The target is a HicA toxin from an alphaproteobacterial toxin-antitoxin system. The binder, a nanobody, sits on a site where beta strands run beside a helix. All structures and binding effects here are computed, and none has been measured.

Target sequence: MDHRHRKVLHALFAHPVSGNINFTSVQHMLTELGADIDNRSGARIGVTLKGHTVVFHHAHKTLPVEEVLQVKKFLTDSGIDPADYPV

Starting nanobody: EVQLLESGGGLVQPGGSLRLSCAASGRTSSISSMGWFRQAPGKGREFVATINEITGRTYYGDSVKGRFTISRDNSKNTAYLQMNSLRAEDTAVYYCAASYAVLTPEDGEDDVEYWGQGTQVTVSS

This is the structural model for those sequences.
Amino acid sequence: MDHRHRKVLHALFAHPVSGNINFTSVQHMLTELGADIDNRSGARIGVTLKGHTVVFHHAHKTLPVEEVLQVKKFLTDSGIDPADYPV
Amino acid sequence: EVQLLESGGGLVQPGGSLRLSCAASGRTSSISSMGWFRQAPGKGREFVATINEITGRTYYGDSVKGRFTISRDNSKNTAYLQMNSLRAEDTAVYYCAASYAVLTPEDGEDDVEYWGQGTQVTVSS
């Protein structure tokens, strides 16, 4: 995985939870991980990876903290561990 | 797939209370919100209450704030809606809802992935 995308992955798992994570960077990182991206009505984006699905809003440049937590759980459930992608 | 099993509806007098339950089964790990919408005759399904399955944060429609409380049982994939101080205007079919999105009062029925079959709540003297 690209070093920029490894940084995005680690930022999603940072403590405390960051409110400054760029939406487009997350979407590109998810695509590199092999996720399927589905545009939905009302500015919603569906993401599927390894049989898991998450849906969140692409209404803002950065992810709200609740969406960061949502994506973090999605990645964990999909078997993605930041330790496997060192920065 | 997710299945939603609802219970707890009925007939109650104004000022009374009811508790609704909704148990989710199947592939529930992707569910980010559970809650209820309601549908009065001749109307669309309106947002009642949801709980964020990740954080436990709750959201309420304006007409039910202070009277209804949504909660969950972490071990059973079950949400509960405690409905207090019931009024005639609360009469509706209540539908359990589950979504891959975090549902807030700005969200509508099109944002729901799975519906229960609905349970009738009737508030009448």

Numbering is sequential along each chain and follows no antibody scheme. The binder's CDR3 lies along the target's Thr53 to Val55 strand and reaches Arg40 and Arg44, CDR2 faces the helix bearing Glu66, Gln70 and Lys73, and CDR1 touches both strand and helix. Mutations are always in the binder and are made on the template, meaning the best design so far.

## Trial 1

I54P+Y59I changes Ile54, which rests against target Gln70 and Lys73, and Tyr59, which hydrogen bonds to Glu66. Predicted affinity decreases, and no reliable pose emerges. Isoleucine cannot make tyrosine's hydrogen bond and proline may distort CDR2, so either could be responsible.

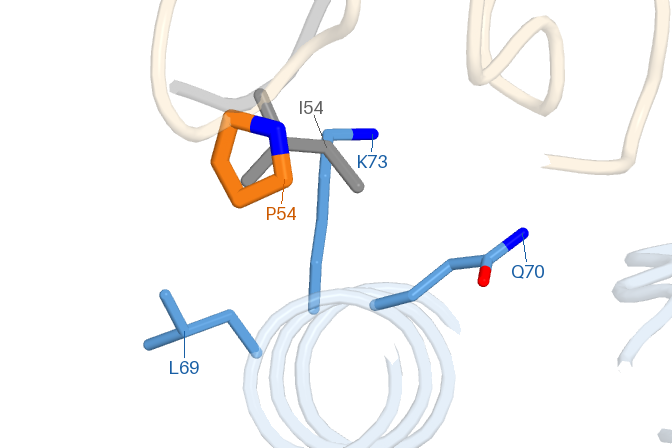
I54P near target Leu69, Gln70 and Lys73, with the old side chain gray, the new one orange and target residues blue. Throughout, dashed lines are the polar contacts of just the one model drawn; the description keeps to bonds found in a majority of the models.

## Trial 2

R27H replaces a CDR1 arginine that only grazes target Gly51. It is predicted to be neutral and is not kept. His27 finds no lasting contact, suggesting that this peripheral position contributes little.

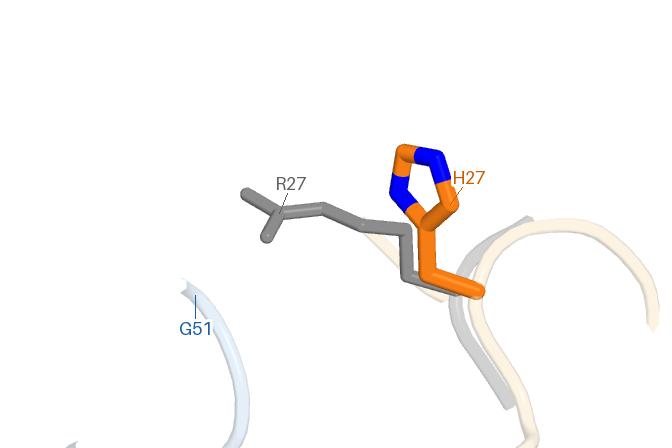
R27H beside target Gly51.

## Trial 3

In S32N+G108E, Ser32 starts out hydrogen bonded to target Gln70, while Gly108 has no stable partner. The pair comes out far behind in the prediction, with an uncertain pose. Asparagine may be too long for serine's place, or CDR3 may need glycine's flexibility.

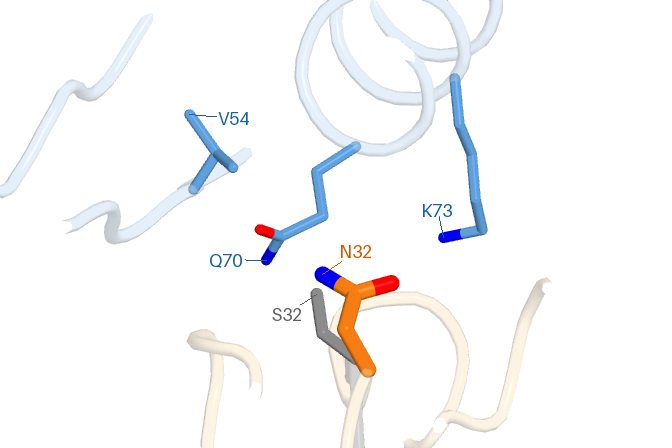
S32N with target Val54, Gln70 and Lys73.

## Trial 4

A101V+D111Y alters CDR3, where Ala101 touches target Val55 and Asp111 forms a salt bridge with Arg44. Predicted affinity decreases sharply, and the binder cannot be placed with confidence. Tyrosine gives up the charge pairing, and branched valine may crowd the strand.

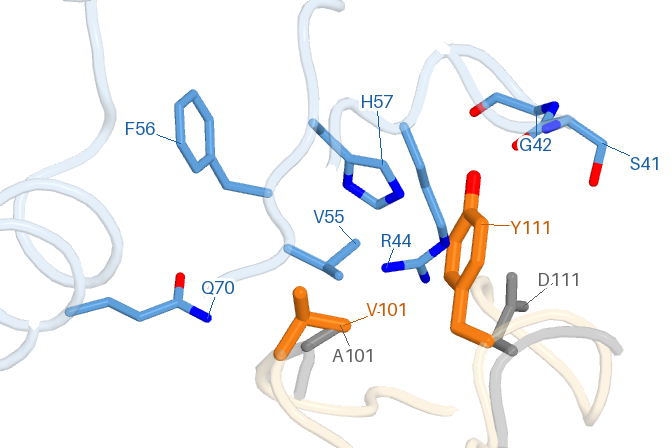
A101V+D111Y laid onto the template's pose, near target Arg44, Val55, His57 and Gln70.

## Trial 5

A101I+E113R changes the same alanine beside target Val55, plus Glu113, the salt-bridge partner of target Arg40. This is predicted to be strongly deleterious. No dependable pose results, but arginine facing arginine could be repulsive, and isoleucine may not fit.

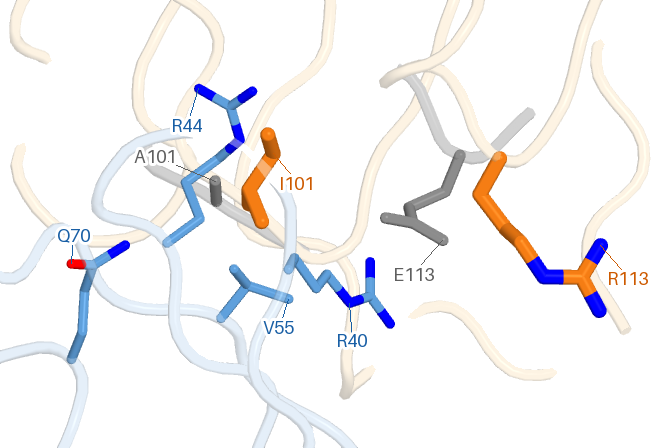
A101I+E113R with target Arg40, Arg44, Val55 and Gln70.

## Trial 6

N52T+A101I involves Asn52, which brushes target Glu66 from CDR2, and Ala101 against target Val55. The variant falls far behind in the prediction and has no clear pose. No charge changes this time, adding to the suspicion about bulk at 101, although N52T could contribute.

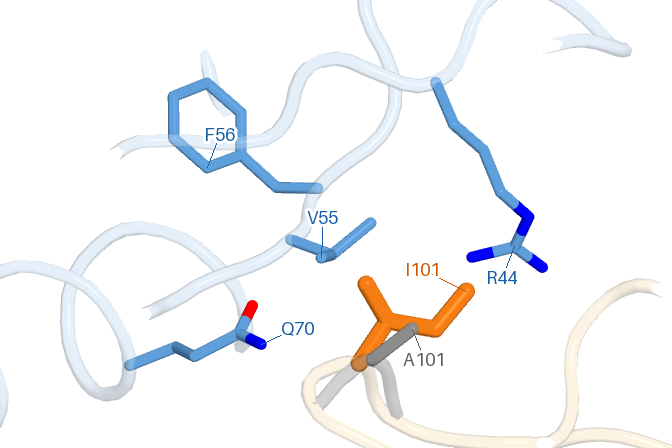
A101I laid onto the template's pose, near target Arg44, Val55, Phe56 and Gln70.

## Trial 7

N52T+Y100F pairs that mutation near target Glu66 with one at the center of the interface. Tyr100 lies across target Thr53, Val54 and Val55, and its backbone hydrogen bonds to Gln70 and the Val55 backbone. Predicted affinity decreases. With no trustworthy pose, contacts cannot tell us whether the threonine or the missing tyrosine hydroxyl matters.

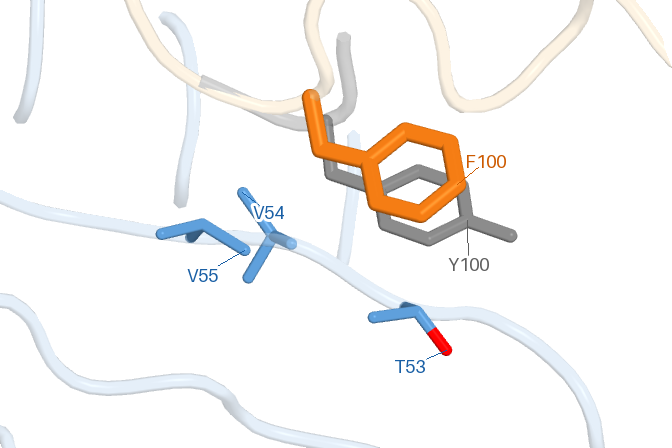
Y100F against target Thr53, Val54 and Val55.

## Trial 8

Y100M exchanges the ring covering target Thr53 to Val55 for a flexible chain. It is predicted to diminish binding greatly, leaving the pose unresolved. Hydrophobicity alone seems insufficient, perhaps because a flat, rigid ring covers the strand better.

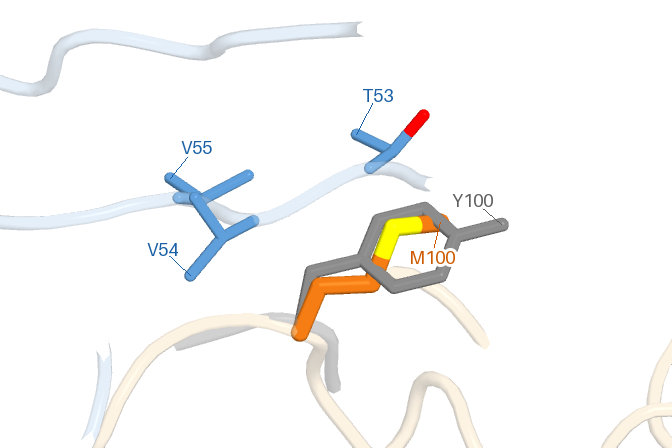
Y100M against target Thr53, Val54 and Val55.

## Trial 9

N52H+D111Y replaces the asparagine skimming target Glu66 and the aspartate paired with target Arg44. The prediction puts it far behind, without a convincing pose. Losing the salt bridge is a plausible cost shared with trial 4, though neither trial isolates it.

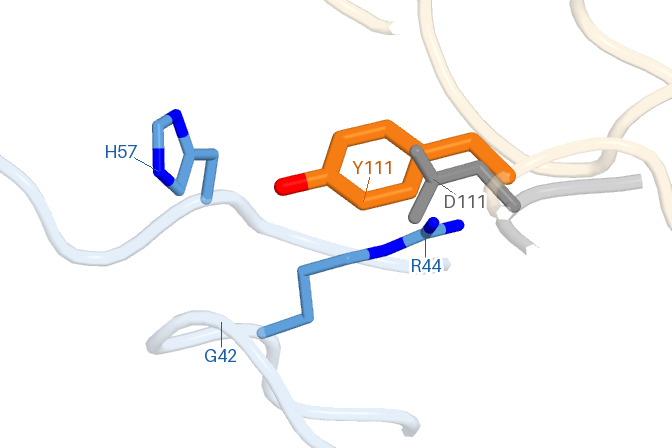
D111Y near target Gly42, Arg44 and His57.

## Trial 10

A101S adds a hydroxyl to the methyl group touching target Val55. Predicted affinity decreases steeply, and the pose is uncertain. Together with the valine and isoleucine variants, this suggests a snug, nonpolar spot suited to alanine.

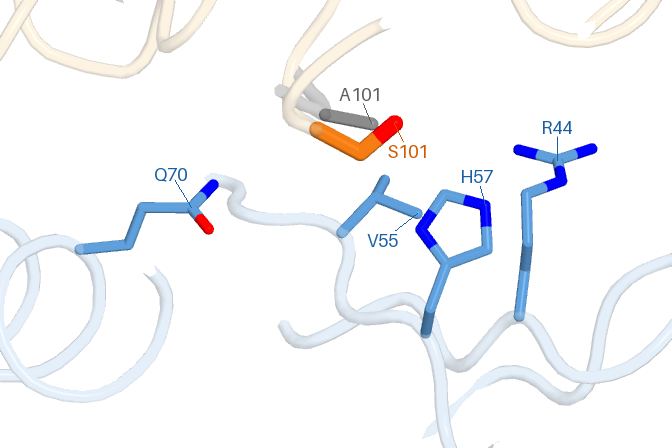
A101S with target Arg44, Val55, His57 and Gln70.

## Trial 11

Y100N puts a small amide where tyrosine spans target Thr53 to Val55. The mutation is predicted to be highly deleterious and gives no reliable pose. Asparagine is probably too short and polar to cover this surface.

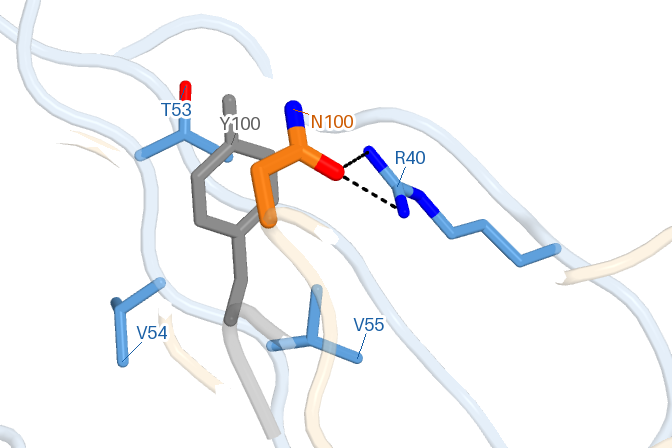
Y100N with target Arg40, Thr53, Val54 and Val55.

## Trial 12

R57K+A101I changes Arg57, which forms a salt bridge from CDR2 to target Glu66, and Ala101 beside target Val55. Predicted affinity decreases greatly, with no settled pose. Lysine keeps the charge, so isoleucine is the likelier cause, though that remains unproven.

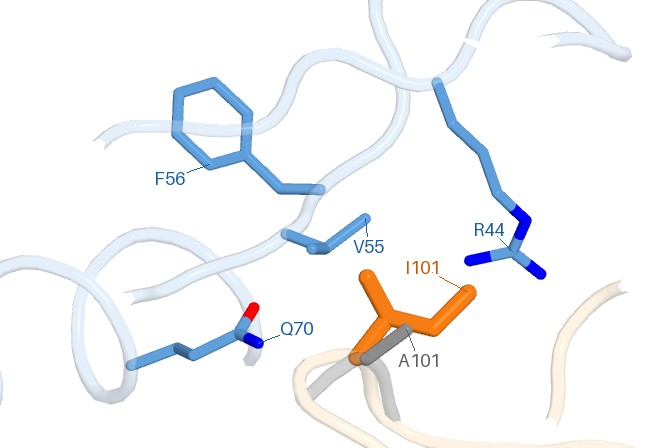
A101I overlaid on the template's pose, with target Arg44, Val55, Phe56 and Gln70.

## Trial 13

I54V+Y100L shortens the side chain against target Gln70 and Lys73 and replaces the ring over Thr53 to Val55. It comes out far behind in the prediction, and its contacts cannot be read confidently. Leucine, like methionine, may be a poor substitute for a ring, and valine may also lose helix packing.

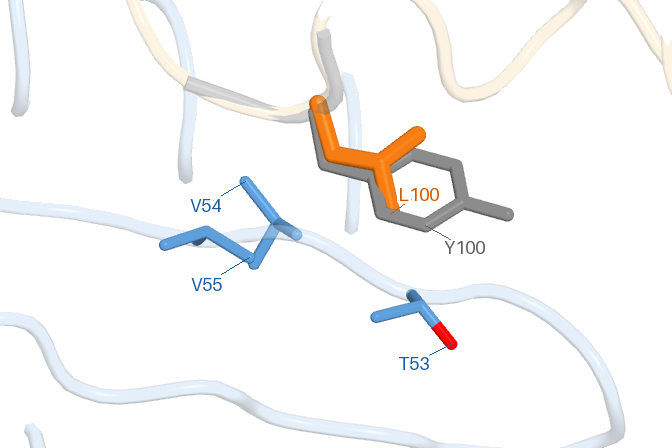
Y100L against target Thr53, Val54 and Val55.

## Trial 14

Y100F+D107Y removes the hydroxyl from the ring over target Thr53 to Val55 and replaces Asp107, a salt-bridge partner of target Arg44. Predicted affinity increases, and this becomes the template.

Phe100 retains tyrosine's packing and backbone hydrogen bonds, while Tyr107 leans on target His57 instead of pairing with Arg44. Binder Val102 now meets target Gln70. Binder Asp111 gains a hydrogen bond to His57 and stops packing against Arg44, though their salt bridge remains. Since Y100F also appears in trial 7, the rearrangement around Tyr107 is the likelier source of the gain, but neither mutation is tested alone.

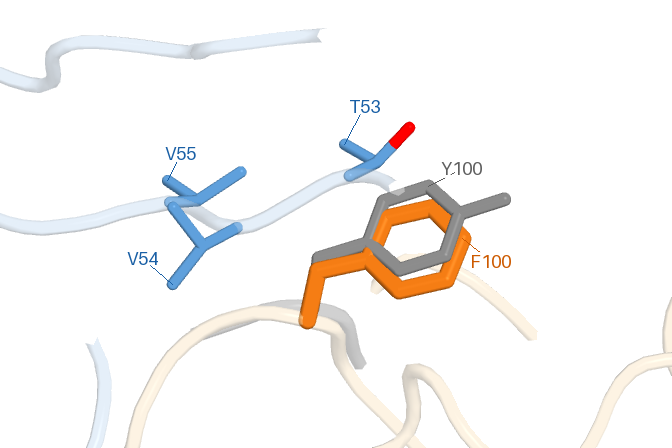
Y100F with target Thr53, Val54 and Val55.

## Trial 15

S29G+S30D changes CDR1. In the template, the Ser29 backbone hydrogen bonds to target Lys73, and Ser30 only lightly touches target His52 and Thr53. The pair is predicted to boost binding, and both mutations are carried forward.

Gly29 keeps the Lys73 bond, which needs no side chain. Asp30 nestles against His52 and Thr53, hydrogen bonding to the histidine and the threonine's backbone. These contacts apparently outweigh the nearby negative charge of target Asp77, and glycine may help the loop adjust.

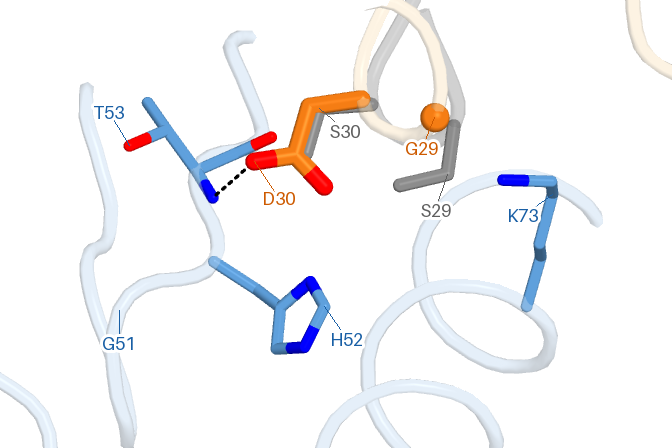
S29G+S30D with target Gly51, His52, Thr53 and Lys73.

## Trial 16

E113F replaces the glutamate that pairs with target Arg40. It is predicted to be beneficial and joins the template.

Phe113 lies against both Arg40 and Val55, while binder Asp110 trades a backbone hydrogen bond to target Arg44 for a salt bridge. An exposed ion pair often contributes little because water competes for both charges. A ring covering arginine and valine together plausibly offers more, and the Asp110 shift may add to it.

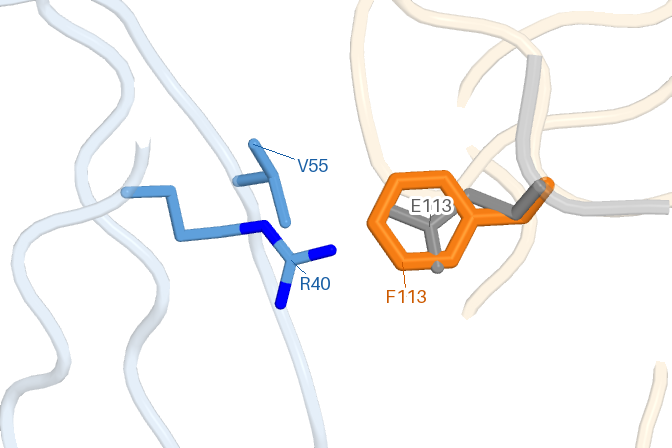
E113F with target Arg40 and Val55.

## Trial 17

S32A+Y107D removes the hydroxyl bonded to target Gln70 and returns the tyrosine on target His57 to aspartate. Predicted affinity decreases sharply, so the template stands.

Ala32 hardly reaches Gln70. Asp107 regains its Arg44 salt bridge, but binder Asp110 loses its own, Val102 leaves Gln70, and Asp111 no longer bonds to His57. Tyr107 may therefore help organize CDR3, although its loss cannot be separated from that of Ser32.

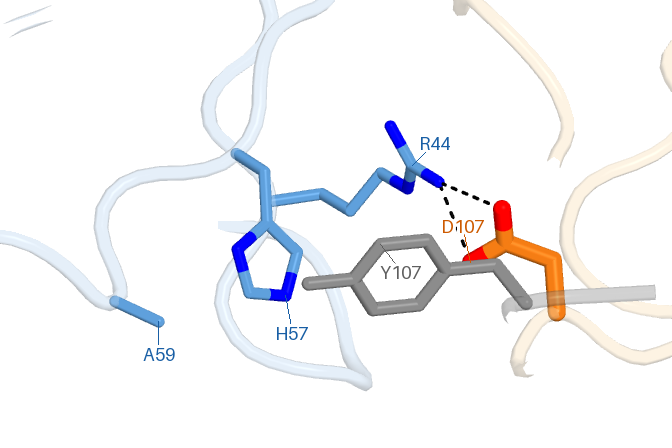
Y107D near target Arg44, His57 and Ala59.

## Trial 18

S32N+Y107D again replaces the tyrosine on target His57, now with an amide in place of the serine bonded to target Gln70. It is predicted to diminish binding severely and is not kept. No reliable pose shows why, but asparagine's ability to hydrogen bond does not rescue the combination.

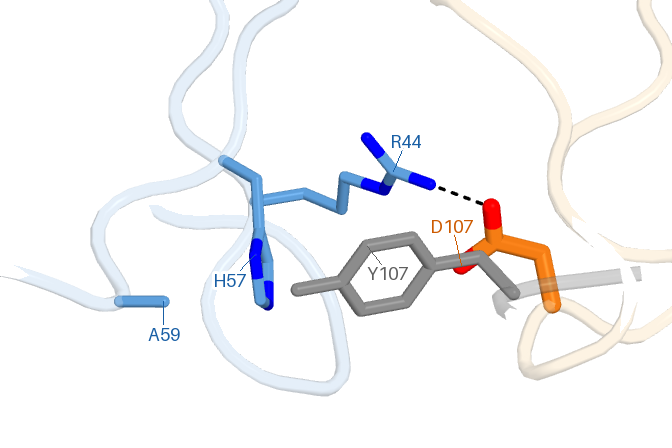
Y107D with target Arg44, His57 and Ala59.

## What the predictions favor

The best design is the template from trial 16, carrying S29G+S30D+Y100F+D107Y+E113F. It comes out far ahead of the start in the prediction, with a confidently modelled interface.

Final sequence: EVQLLESGGGLVQPGGSLRLSCAASGRTGDISSMGWFRQAPGKGREFVATINEITGRTYYGDSVKGRFTISRDNSKNTAYLQMNSLRAEDTAVYYCAASFAVLTPEYGEDDVFYWGQGTQVTVSS

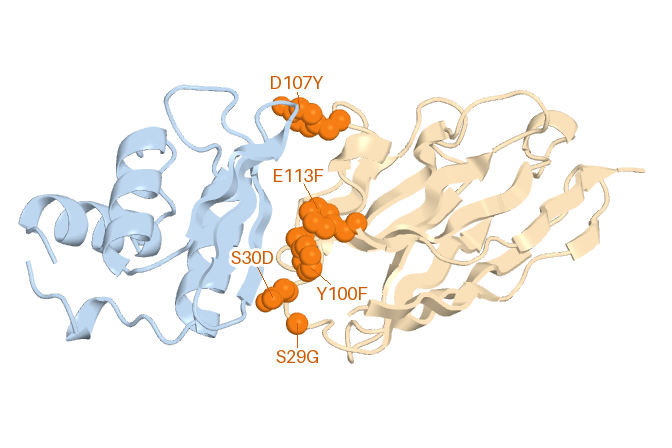
The final complex, with the target pale blue, the binder pale orange and side chains that differ from the start as orange spheres.

At the core, the predictions favor an aromatic ring at binder position 100 and alanine at 101, with the backbone paired to target Val55. Around them they favor more rings, Phe113 on target Arg40 and Val55 and probably Tyr107 on His57, even at the cost of salt bridges. Binder Asp110 and Asp111 supply the negative charge for target Arg44.

Along the helix, the modelled interface has binder Asn52, Arg57 and Tyr59 as polar partners for target Glu66. Binder Ser32 hydrogen bonds to target Gln70, while Ile54 and Val102 add nonpolar packing there. In CDR1, Gly29 and Asp30 are favored as a pair, engaging target Lys73, His52 and Thr53.

The clearest things to avoid are a nonaromatic residue at 100 and serine at 101. Combined mutations also argue, less directly, against branched bulk at 101, positive charge at 113, and replacing Ser32 or Asp111.